# A helical minibinder against the corrinoid protein DSY3155

The surface this binder covers is built from helices, with aliphatic side chains, methionines and a tryptophan lying among glutamates and lysines. It belongs to the B12-binding N-terminal domain of the corrinoid protein DSY3155 from Desulfitobacterium hafniense.

Target sequence: MIMSLLDELKQAIIDGDEDIVAELSQKAVDEDLDLVDTVQSGLVKGIEVVGTAWKEGEMFLPDVMMSAEAMKVGLAILEPEIAKKGMSEG

Starting minibinder, 87 residues: SVKIKVLLIIIRAFTRMMDLADDVKEGKDAEEALEKIEDVAEDAKEDIAEVYEEAGEELDLEDVKTIEAMARIALLLVEYVDEQNNQ

Co-folded model of the target and the binder:
């Protein structure tokens, strides 16, 4: 079963794996993917799953902290590239 | 574009909320951080709504829910760090 890059990114956020989030975020930039969709469908969707899992008692605070840190790493990679596209759009 | 402007507001809001939670790790007042995180969330929601209004587009409530989820996580982190600081 082949997962999309965005599905893998979402799962990496849920898992709190900063290294994978960084790798996949950079890969999205390198492959010239839709970075808005990358953030929304990957990072944002992942953190929403984390928030729900915490509320339902399926994740605990240390896990949530790892996911939040992983998201910071991904956003640090993606934000400057998204800002560049916003400047060119005008 | 609306999508890029809204996304940048979301990214900046989350970064700010996490910085405020980190401030509590450094010994800053937890109650003040909680209040500031709530302010950041409300300001971001207002900014997002303004972007849609200026573009003549209908507000996408998923963007608002995203801000609320981020704020919830940041508030939980502040509470956790505050409890650790008080042990």
């Amino acid at each position: 079963m082949i997962m999309s890059l965005l599905d893998e990114l979402k799962q990496a956020i849920i898992d709190g794996d900063e290294d994978i989030v960084a790798e996949l975020s950079q890969k999205a930039v390198d492959e010239d993917l839709d970075l808005v969709d990358t953030v929304q469908s990957g990072l944002v969707k992942g953190i929403e799953v984390v928030g729900t899992a915490w509320k339902e008692g399926e994740m605990f605070l240390p896990d949530v902290m790892m996911s939040a840190e992983a998201m910071k790493v991904g956003l640090a990679i993606l934000e400057p590239e998204i800002a560049k596209k916003g400047m060119s759009e005008g | 574009s609306v999508k890029i402007k809204v996304l940048l507001i979301i990214i900046r809001a989350f970064t700010r909320m996490m910085d405020l939670a980190d401030d509590v790790k450094e010994g800053k007042d937890a109650e003040e951080a909680l209040e500031k995180i709530e302010d950041v969330a409300e300001d971001a929601k207002e900014d997002i709504a303004e972007v849609y209004e200026e573009a003549g587009e209908e507000l996408d409530l998923e963007d608002v829910k995203t801000i609320e989820a981020m704020a919830r996580i940041a508030l939980l982190l502040v509470e956790y760090v505050d409890e650790q600081n008080n042990q």

Every structure and binding effect described here is a computed prediction, not a measurement. Each step makes one or more swaps in the binder and is compared with the parent, meaning the best design up to that point.

## Step 1: L7V

Leu7 in the binder's helix 1 becomes valine, and the predicted effect is positive. The starting design has no reliable placement on the target, whereas the variant settles with Val7 against target Val36, Val39 and Gln40. Valine stays hydrophobic while being one carbon shorter, which may let the helix sit more comfortably on this patch. This variant becomes the parent.

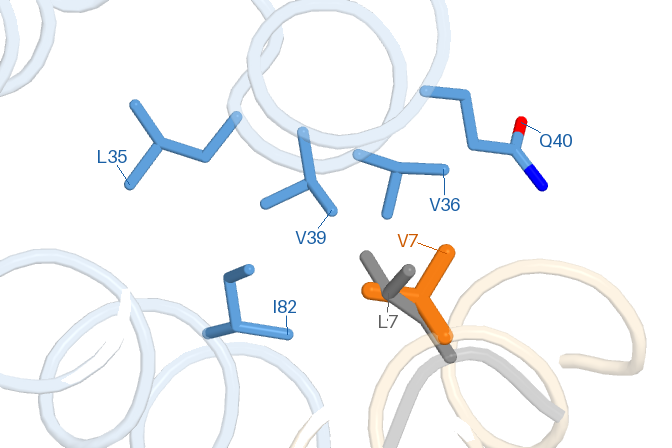
L7V, with the old side chain in gray, the new one in orange, and target Leu35, Val36, Val39, Gln40 and Ile82 in blue. Dashes in these pictures mark polar contacts in a single prediction; only those that persist from model to model count as bonds in the text.

## Step 2: I11Y

One turn along helix 1, I11Y has a negative predicted effect. Binder Ile11 rests against target Leu75 and Glu79, and with tyrosine there the binder's placement becomes uncertain. A large ring with a polar tip probably suits this space less well than a compact aliphatic group. Ile11 stays.

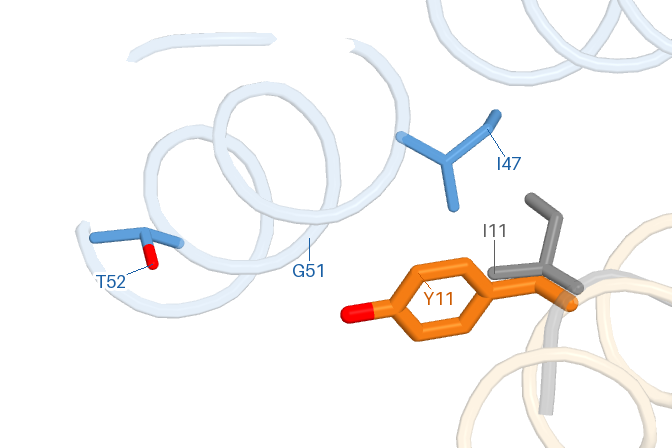
I11Y, with the old binder laid onto the new pose, near target Ile47, Gly51 and Thr52.

## Step 3: T66M

For T66M, in helix 3, the prediction is neutral. Binder Thr66 touches target Val44 and hydrogen-bonds to Glu48; methionine keeps the Val44 contact and reaches target Gln40, but gives up the hydrogen bond. Elsewhere, binder Tyr80 gains target Pro62, while binder Val7 and Ile73 lose target Gln40 and Ile47, respectively. The exchanges seem to cancel, and the parent stands.

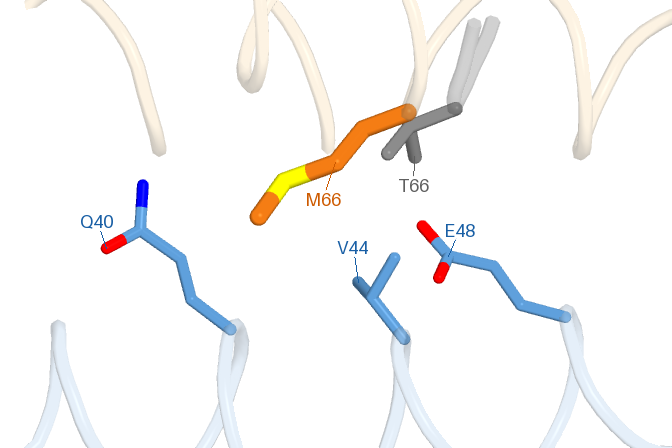
T66M beside target Gln40, Val44 and Glu48.

## Step 4: R72N

Replacing Arg72 in helix 3 with asparagine leaves predicted binding about the same. The arginine has no consistent partner on the target, and the asparagine only grazes target Lys55. Binder Lys3 picks up target Val36 and binder Leu76 picks up target Leu61, without evident benefit. The swap is not kept.

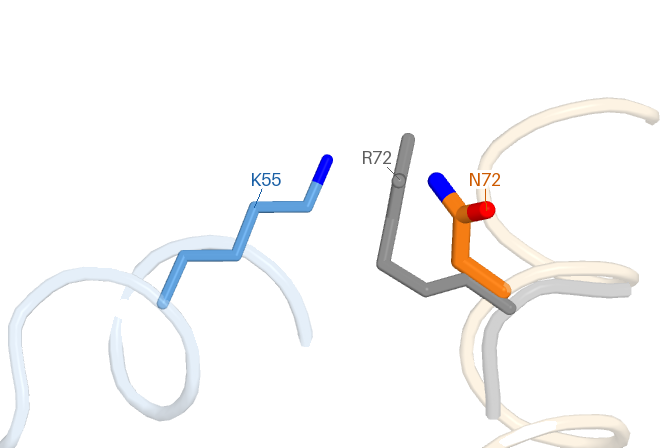
R72N near target Lys55.

## Step 5: I4E

The predicted effect of I4E, near the start of helix 1, is negative. Binder Ile4 lies against target Gly86, where the lack of a side chain lets a neighbour approach the backbone. The glutamate variant has no dependable pose, so its contacts cannot be read, though pressing a charge against that spot could be costly. The parent keeps isoleucine.

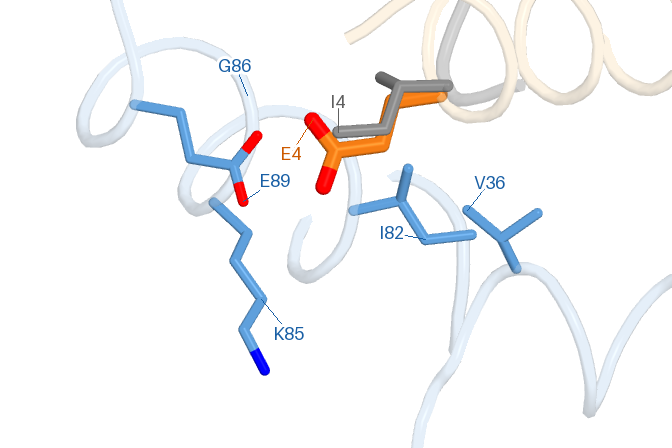
I4E with target Val36, Ile82, Lys85, Gly86 and Glu89.

## Step 6: D22E

Lengthening Asp22 in helix 1 to glutamate comes out neutral in the prediction. The aspartate forms a salt bridge with target Lys72. Glutamate preserves the charge, but the modelled complex becomes uncertain, so we cannot say that the bridge survives. Asp22 is retained.

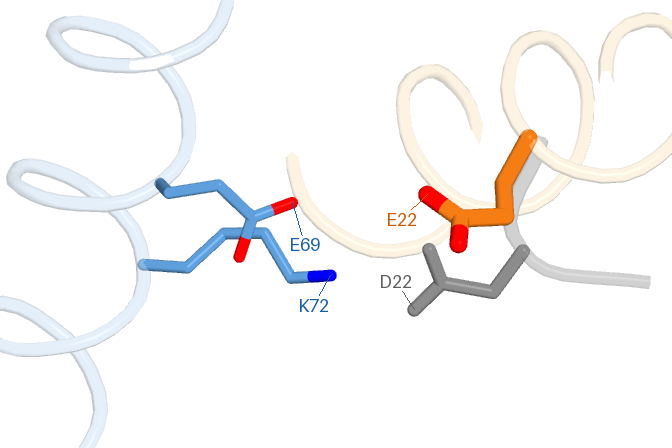
D22E beside target Glu69 and Lys72.

## Step 7: E26A

E26A makes no appreciable difference to predicted binding. Neither glutamate nor alanine at this helix 1 position holds a lasting contact with the target, so removing the charge presumably leaves the interface alone. The parent is unchanged.

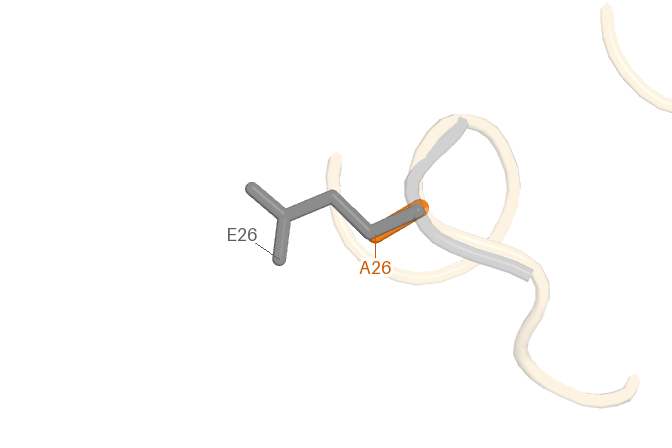
E26A, with no target residue close enough to draw.

## Step 8: L76G

Leu76 in helix 3 becomes glycine, and the predicted effect is strongly positive. The leucine leans on target Trp54, while glycine only skims Trp54 and Leu61. Meanwhile, binder Leu77 gains contact with target Val64, and binder Tyr80 with target Pro62.

A plausible reading is that leucine acts as a spacer against the bulky tryptophan, and removing it lets the neighbouring side chains seat better. Glycine usually costs some helix stability, but here the fit appears to matter more. L76G joins L7V in the parent.

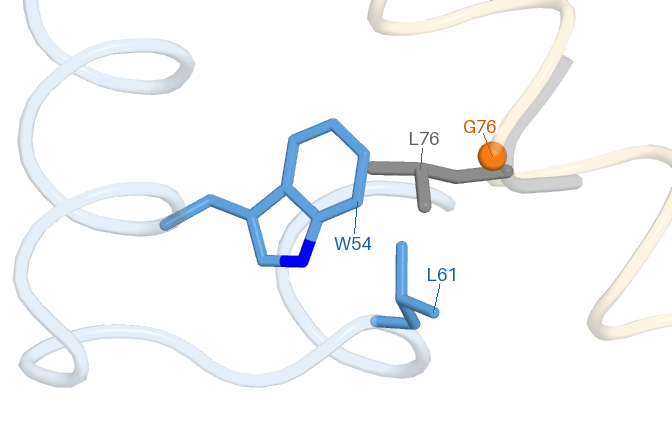
L76G facing target Trp54 and Leu61.

## Step 9: I4G and T66H

Together, I4G and T66H have a slightly negative predicted effect. Binder Ile4 contacts target Lys85 and Gly86 in this parent, whereas glycine merely brushes target Val36 and Ile82. Binder His66 reproduces threonine's contact with target Val44 and its hydrogen bond to Glu48.

Binder Arg12 and Met70 gain target Glu79 and Val44, respectively, while binder Val7 and Leu77 lose target Ile82 and Val64. The missing isoleucine is a tempting explanation, but the pair does not separate the swaps. Neither is kept.

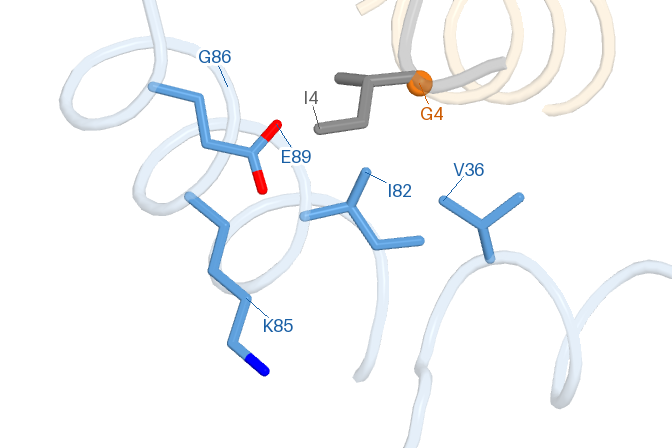
I4G with target Val36, Ile82, Lys85, Gly86 and Glu89.

## Step 10: V81F

Late in helix 3, V81F is predicted to be neutral. Phenylalanine turns valine's marginal contact with target Met65 into a full one, but binder Tyr80 loses that same methionine and binder Leu77 loses target Val64. The larger ring seems to redistribute the packing without improving it, and Val81 stays.

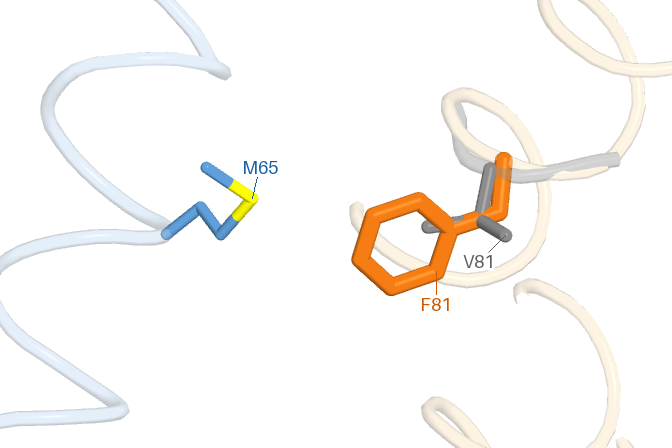
V81F next to target Met65.

## Step 11: Y80I

Y80I, also in helix 3, has a strongly negative predicted effect. Binder Tyr80 spans target Leu61, Pro62 and Met65; isoleucine meets target Trp54 and Leu61 instead. A flat ring pairs well with proline and methionine, and a short branched chain probably cannot cover the same surface.

The changes extend to helix 1, where binder Val7, Leu8 and Ile11 lose target Ile82, Ala83 and Val39, respectively. Binder Phe14 and Met18 gain target Lys72, and binder Glu62 approaches the like-charged target Glu48. The tyrosine is retained.

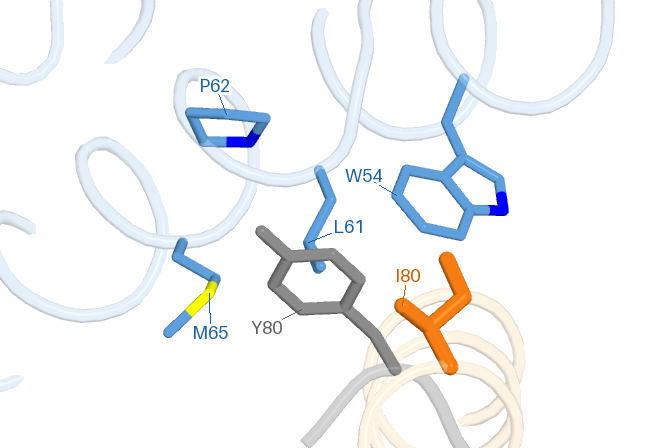
Y80I among target Trp54, Leu61, Pro62 and Met65.

## Step 12: D19Q

When Asp19 in helix 1 becomes glutamine, the predicted effect is negative and large. Aspartate makes a salt bridge to target Lys72, while the longer, uncharged glutamine finds no stable partner. Binder Met18 gains contact with that lysine, and binder Val7 loses target Gln40. Losing the polar link is a likely cost in this parent, which keeps Asp19.

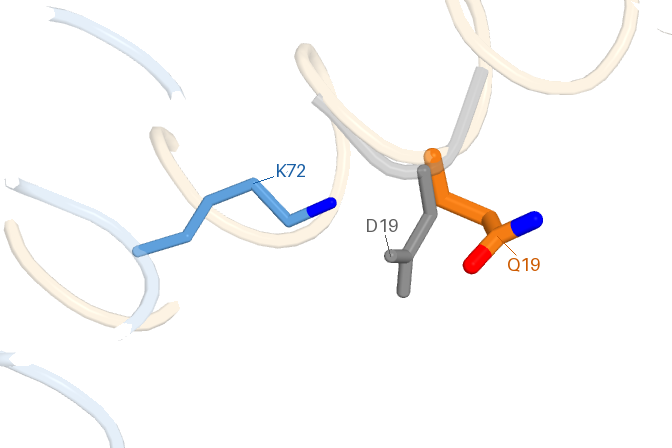
D19Q beside target Lys72.

## Step 13: R72L

The prediction for R72L is neutral. Binder Arg72 now makes glancing contact with target Trp54, and leucine does no more. The position appears too peripheral for charge or hydrophobicity to count for much, and the swap is set aside.

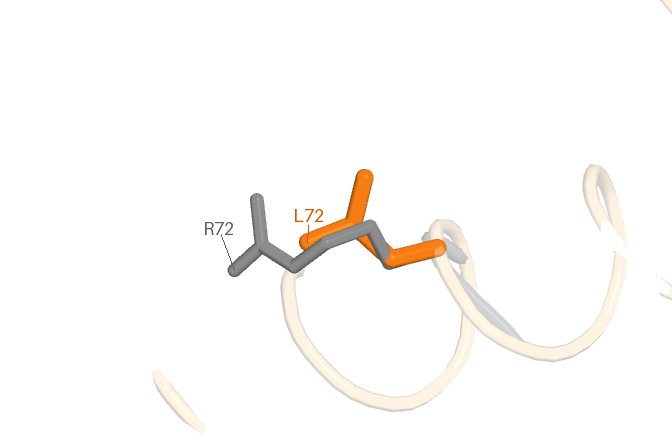
R72L, with no target residue within drawing distance.

## Step 14: I4W

Tryptophan in place of binder Ile4 gives a strongly negative predicted effect. The ring keeps target Lys85 and reaches Val36 and Ile82, but leaves Gly86. At the same time, binder Val7 loses target Ile82 and binder Ile73 loses target Ile47. The indole may be making room for itself at the expense of the wider fit. Ile4 remains.

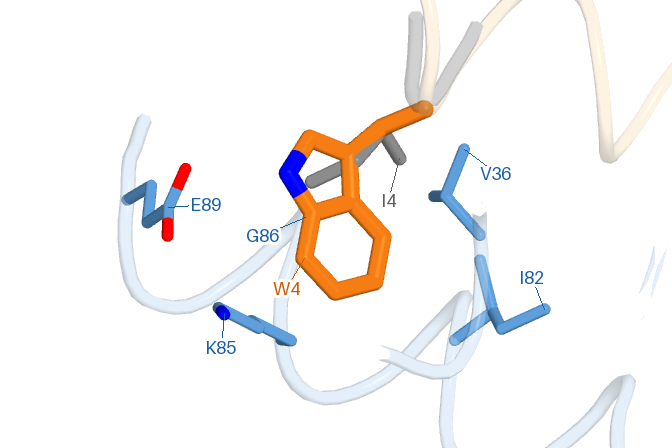
I4W with target Val36, Ile82, Lys85, Gly86 and Glu89.

## Step 15: D19N

With D19N, predicted binding is essentially unchanged. The salt bridge to target Lys72 becomes a hydrogen bond to the same residue. Asparagine has aspartate's length without its charge, so the contrast with glutamine suggests that, in this parent, geometry matters more than formal charge. The parent stands.

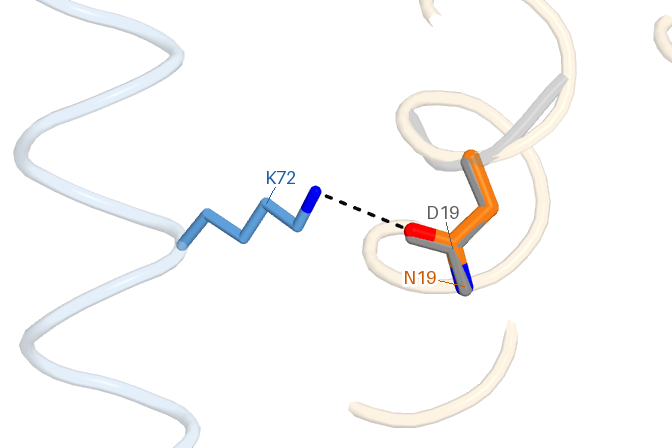
D19N beside target Lys72.

## Step 16: K3L

Early in helix 1, K3L has a strongly negative predicted effect. Both lysine and leucine only graze target Val36, so the local contacts do not explain it. Further along, binder Val7, Leu8 and Ile11 lose target Ile82, Ala83 and Val39, respectively, which hints at a shift of the helix. The swap is dropped.

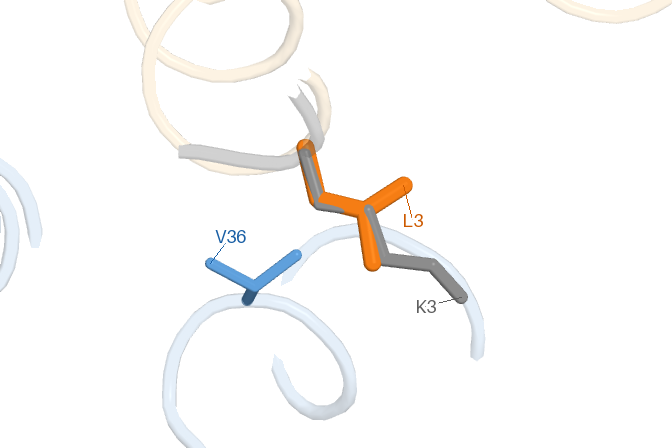
K3L near target Val36.

## Step 17: V7L and L77Y

Combining V7L with L77Y produces a large negative predicted effect. Binder Leu7 keeps target Val36, Val39 and Gln40 but lacks valine's contact with Ile82. Binder Tyr77 keeps target Met65 and adds a hydrogen bond to Glu69, while giving up Val64.

Binder Ile4, Ile11 and Ile73 also lose target Lys85, Val39 and Gly51, respectively. Binder Lys3 gains target Val36, and binder Glu62 forms a salt bridge with target Lys45 while nearing the like-charged Glu48. Step 1 makes the leucine a suspect, but the tyrosine's share is unknown. Neither swap goes forward.

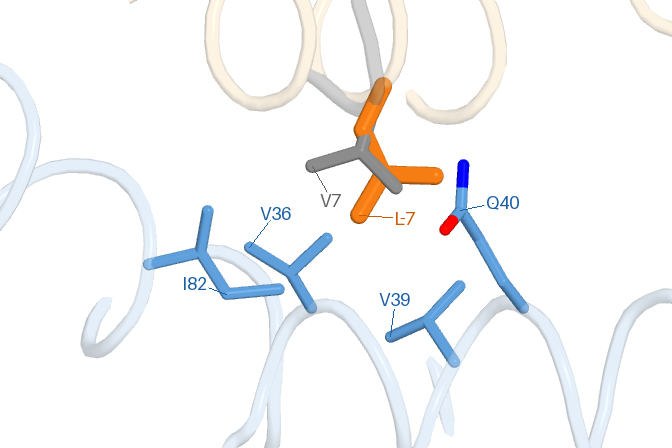
V7L against target Val36, Val39, Gln40 and Ile82.

## Step 18: A21V and A69T

A21V in helix 1 and A69T in helix 3 together have a positive predicted effect. Neither alanine engages the target consistently. Binder Val21 now reaches target Met65, and binder Thr69 lightly touches target Ile47, Glu48 and Gly51.

Binder Tyr80 loses target Met65, and binder Glu62 comes close to the like-charged target Glu48. Modest enlargement may fill gaps well enough to outweigh those costs, though the gain cannot be assigned to either swap alone. Both enter the parent.

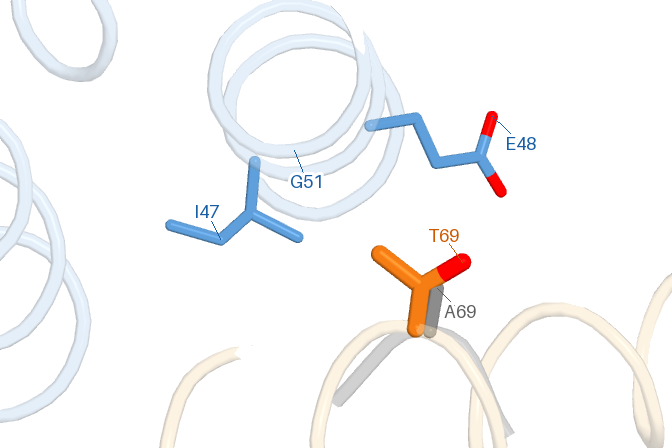
A69T beside target Ile47, Glu48 and Gly51.

## Step 19: K3M and D19Q

The predicted effect of K3M with D19Q is neutral. Binder Met3 makes fuller contact with target Val36 than lysine does, while Gln19 again forfeits the salt bridge to target Lys72. Binder Leu8 loses target Glu79, binder Asp63 loses its hydrogen bond to target Gln40, and binder Arg72 nears the like-charged target Lys55.

D19Q alone is strongly negative in step 12, so methionine may compensate, or this parent may depend less on the bridge. The pair cannot distinguish these possibilities and is not kept.

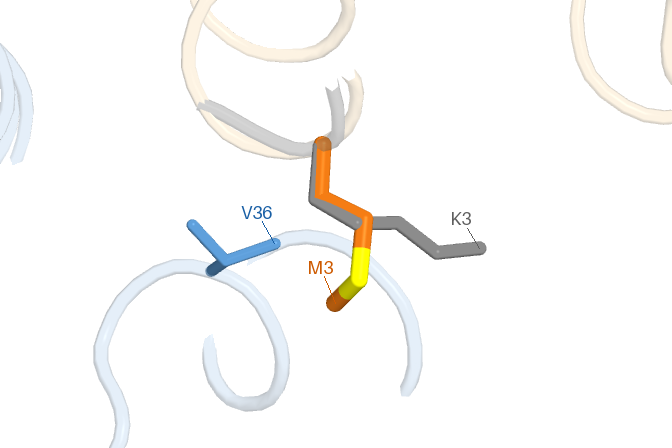
K3M near target Val36.

## The design with L7V, A21V, A69T and L76G

The best design overall is the parent from step 18. Its predicted binding is far better than that of the starting design, and its interface is modelled with confidence.

Final sequence: SVKIKVVLIIIRAFTRMMDLVDDVKEGKDAEEALEKIEDVAEDAKEDIAEVYEEAGEELDLEDVKTIETMARIALGLVEYVDEQNNQ

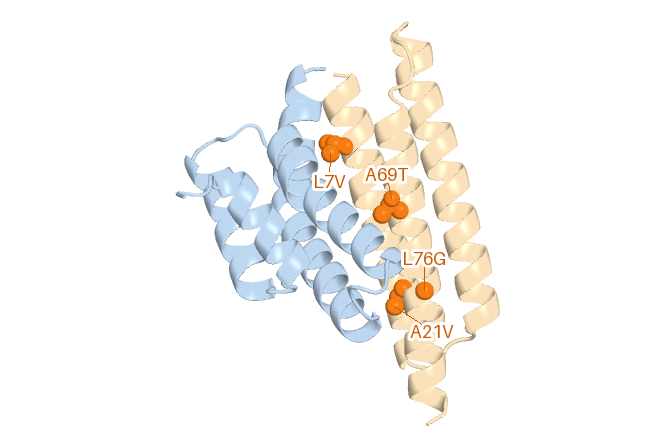
The whole final complex, with the target in pale blue, the binder in pale orange and the side chains that differ from the start as orange spheres.

## What this target wants from a binder

The predictions favor a closely fitted hydrophobic face on helices 1 and 3. On helix 1, binder Ile4, Val7, Leu8 and Ile11 supply aliphatic side chains to the target surface around Val36, Val39, Leu75, Ile82 and Gly86. Binder Phe14, Met18 and Val21 continue that strip over target Met71, Ala68 and Met65. On helix 3, binder Ile73 and Leu77 cover target Ile47, Gly51, Trp54, Val64 and Met65, and the ring of binder Tyr80 lies on target Leu61 and Pro62.

Size is best judged position by position. In the binder, valine is favored over leucine at 7, glycine over leucine at 76, and the pair Val21 and Thr69 over alanines.

Polar partners complete the modelled interface. Binder Asp19 and Asp22 meet target Lys72, with a short side chain, aspartate or asparagine, the safest choice at 19. Binder Arg12 and Lys25 pair with target Glu79 and Glu69, and binder Asp63 and Thr66 hydrogen-bond to target Gln40 and Glu48, respectively. Binder positions 26, 66, 72 and 81 tolerate the single swaps tried.

The predictions argue against glutamate or tryptophan at binder position 4, tyrosine at 11, leucine at 3 and isoleucine in place of the ring at 80. They give little reason to add bulk for a new local contact when it loosens packing elsewhere along the helices.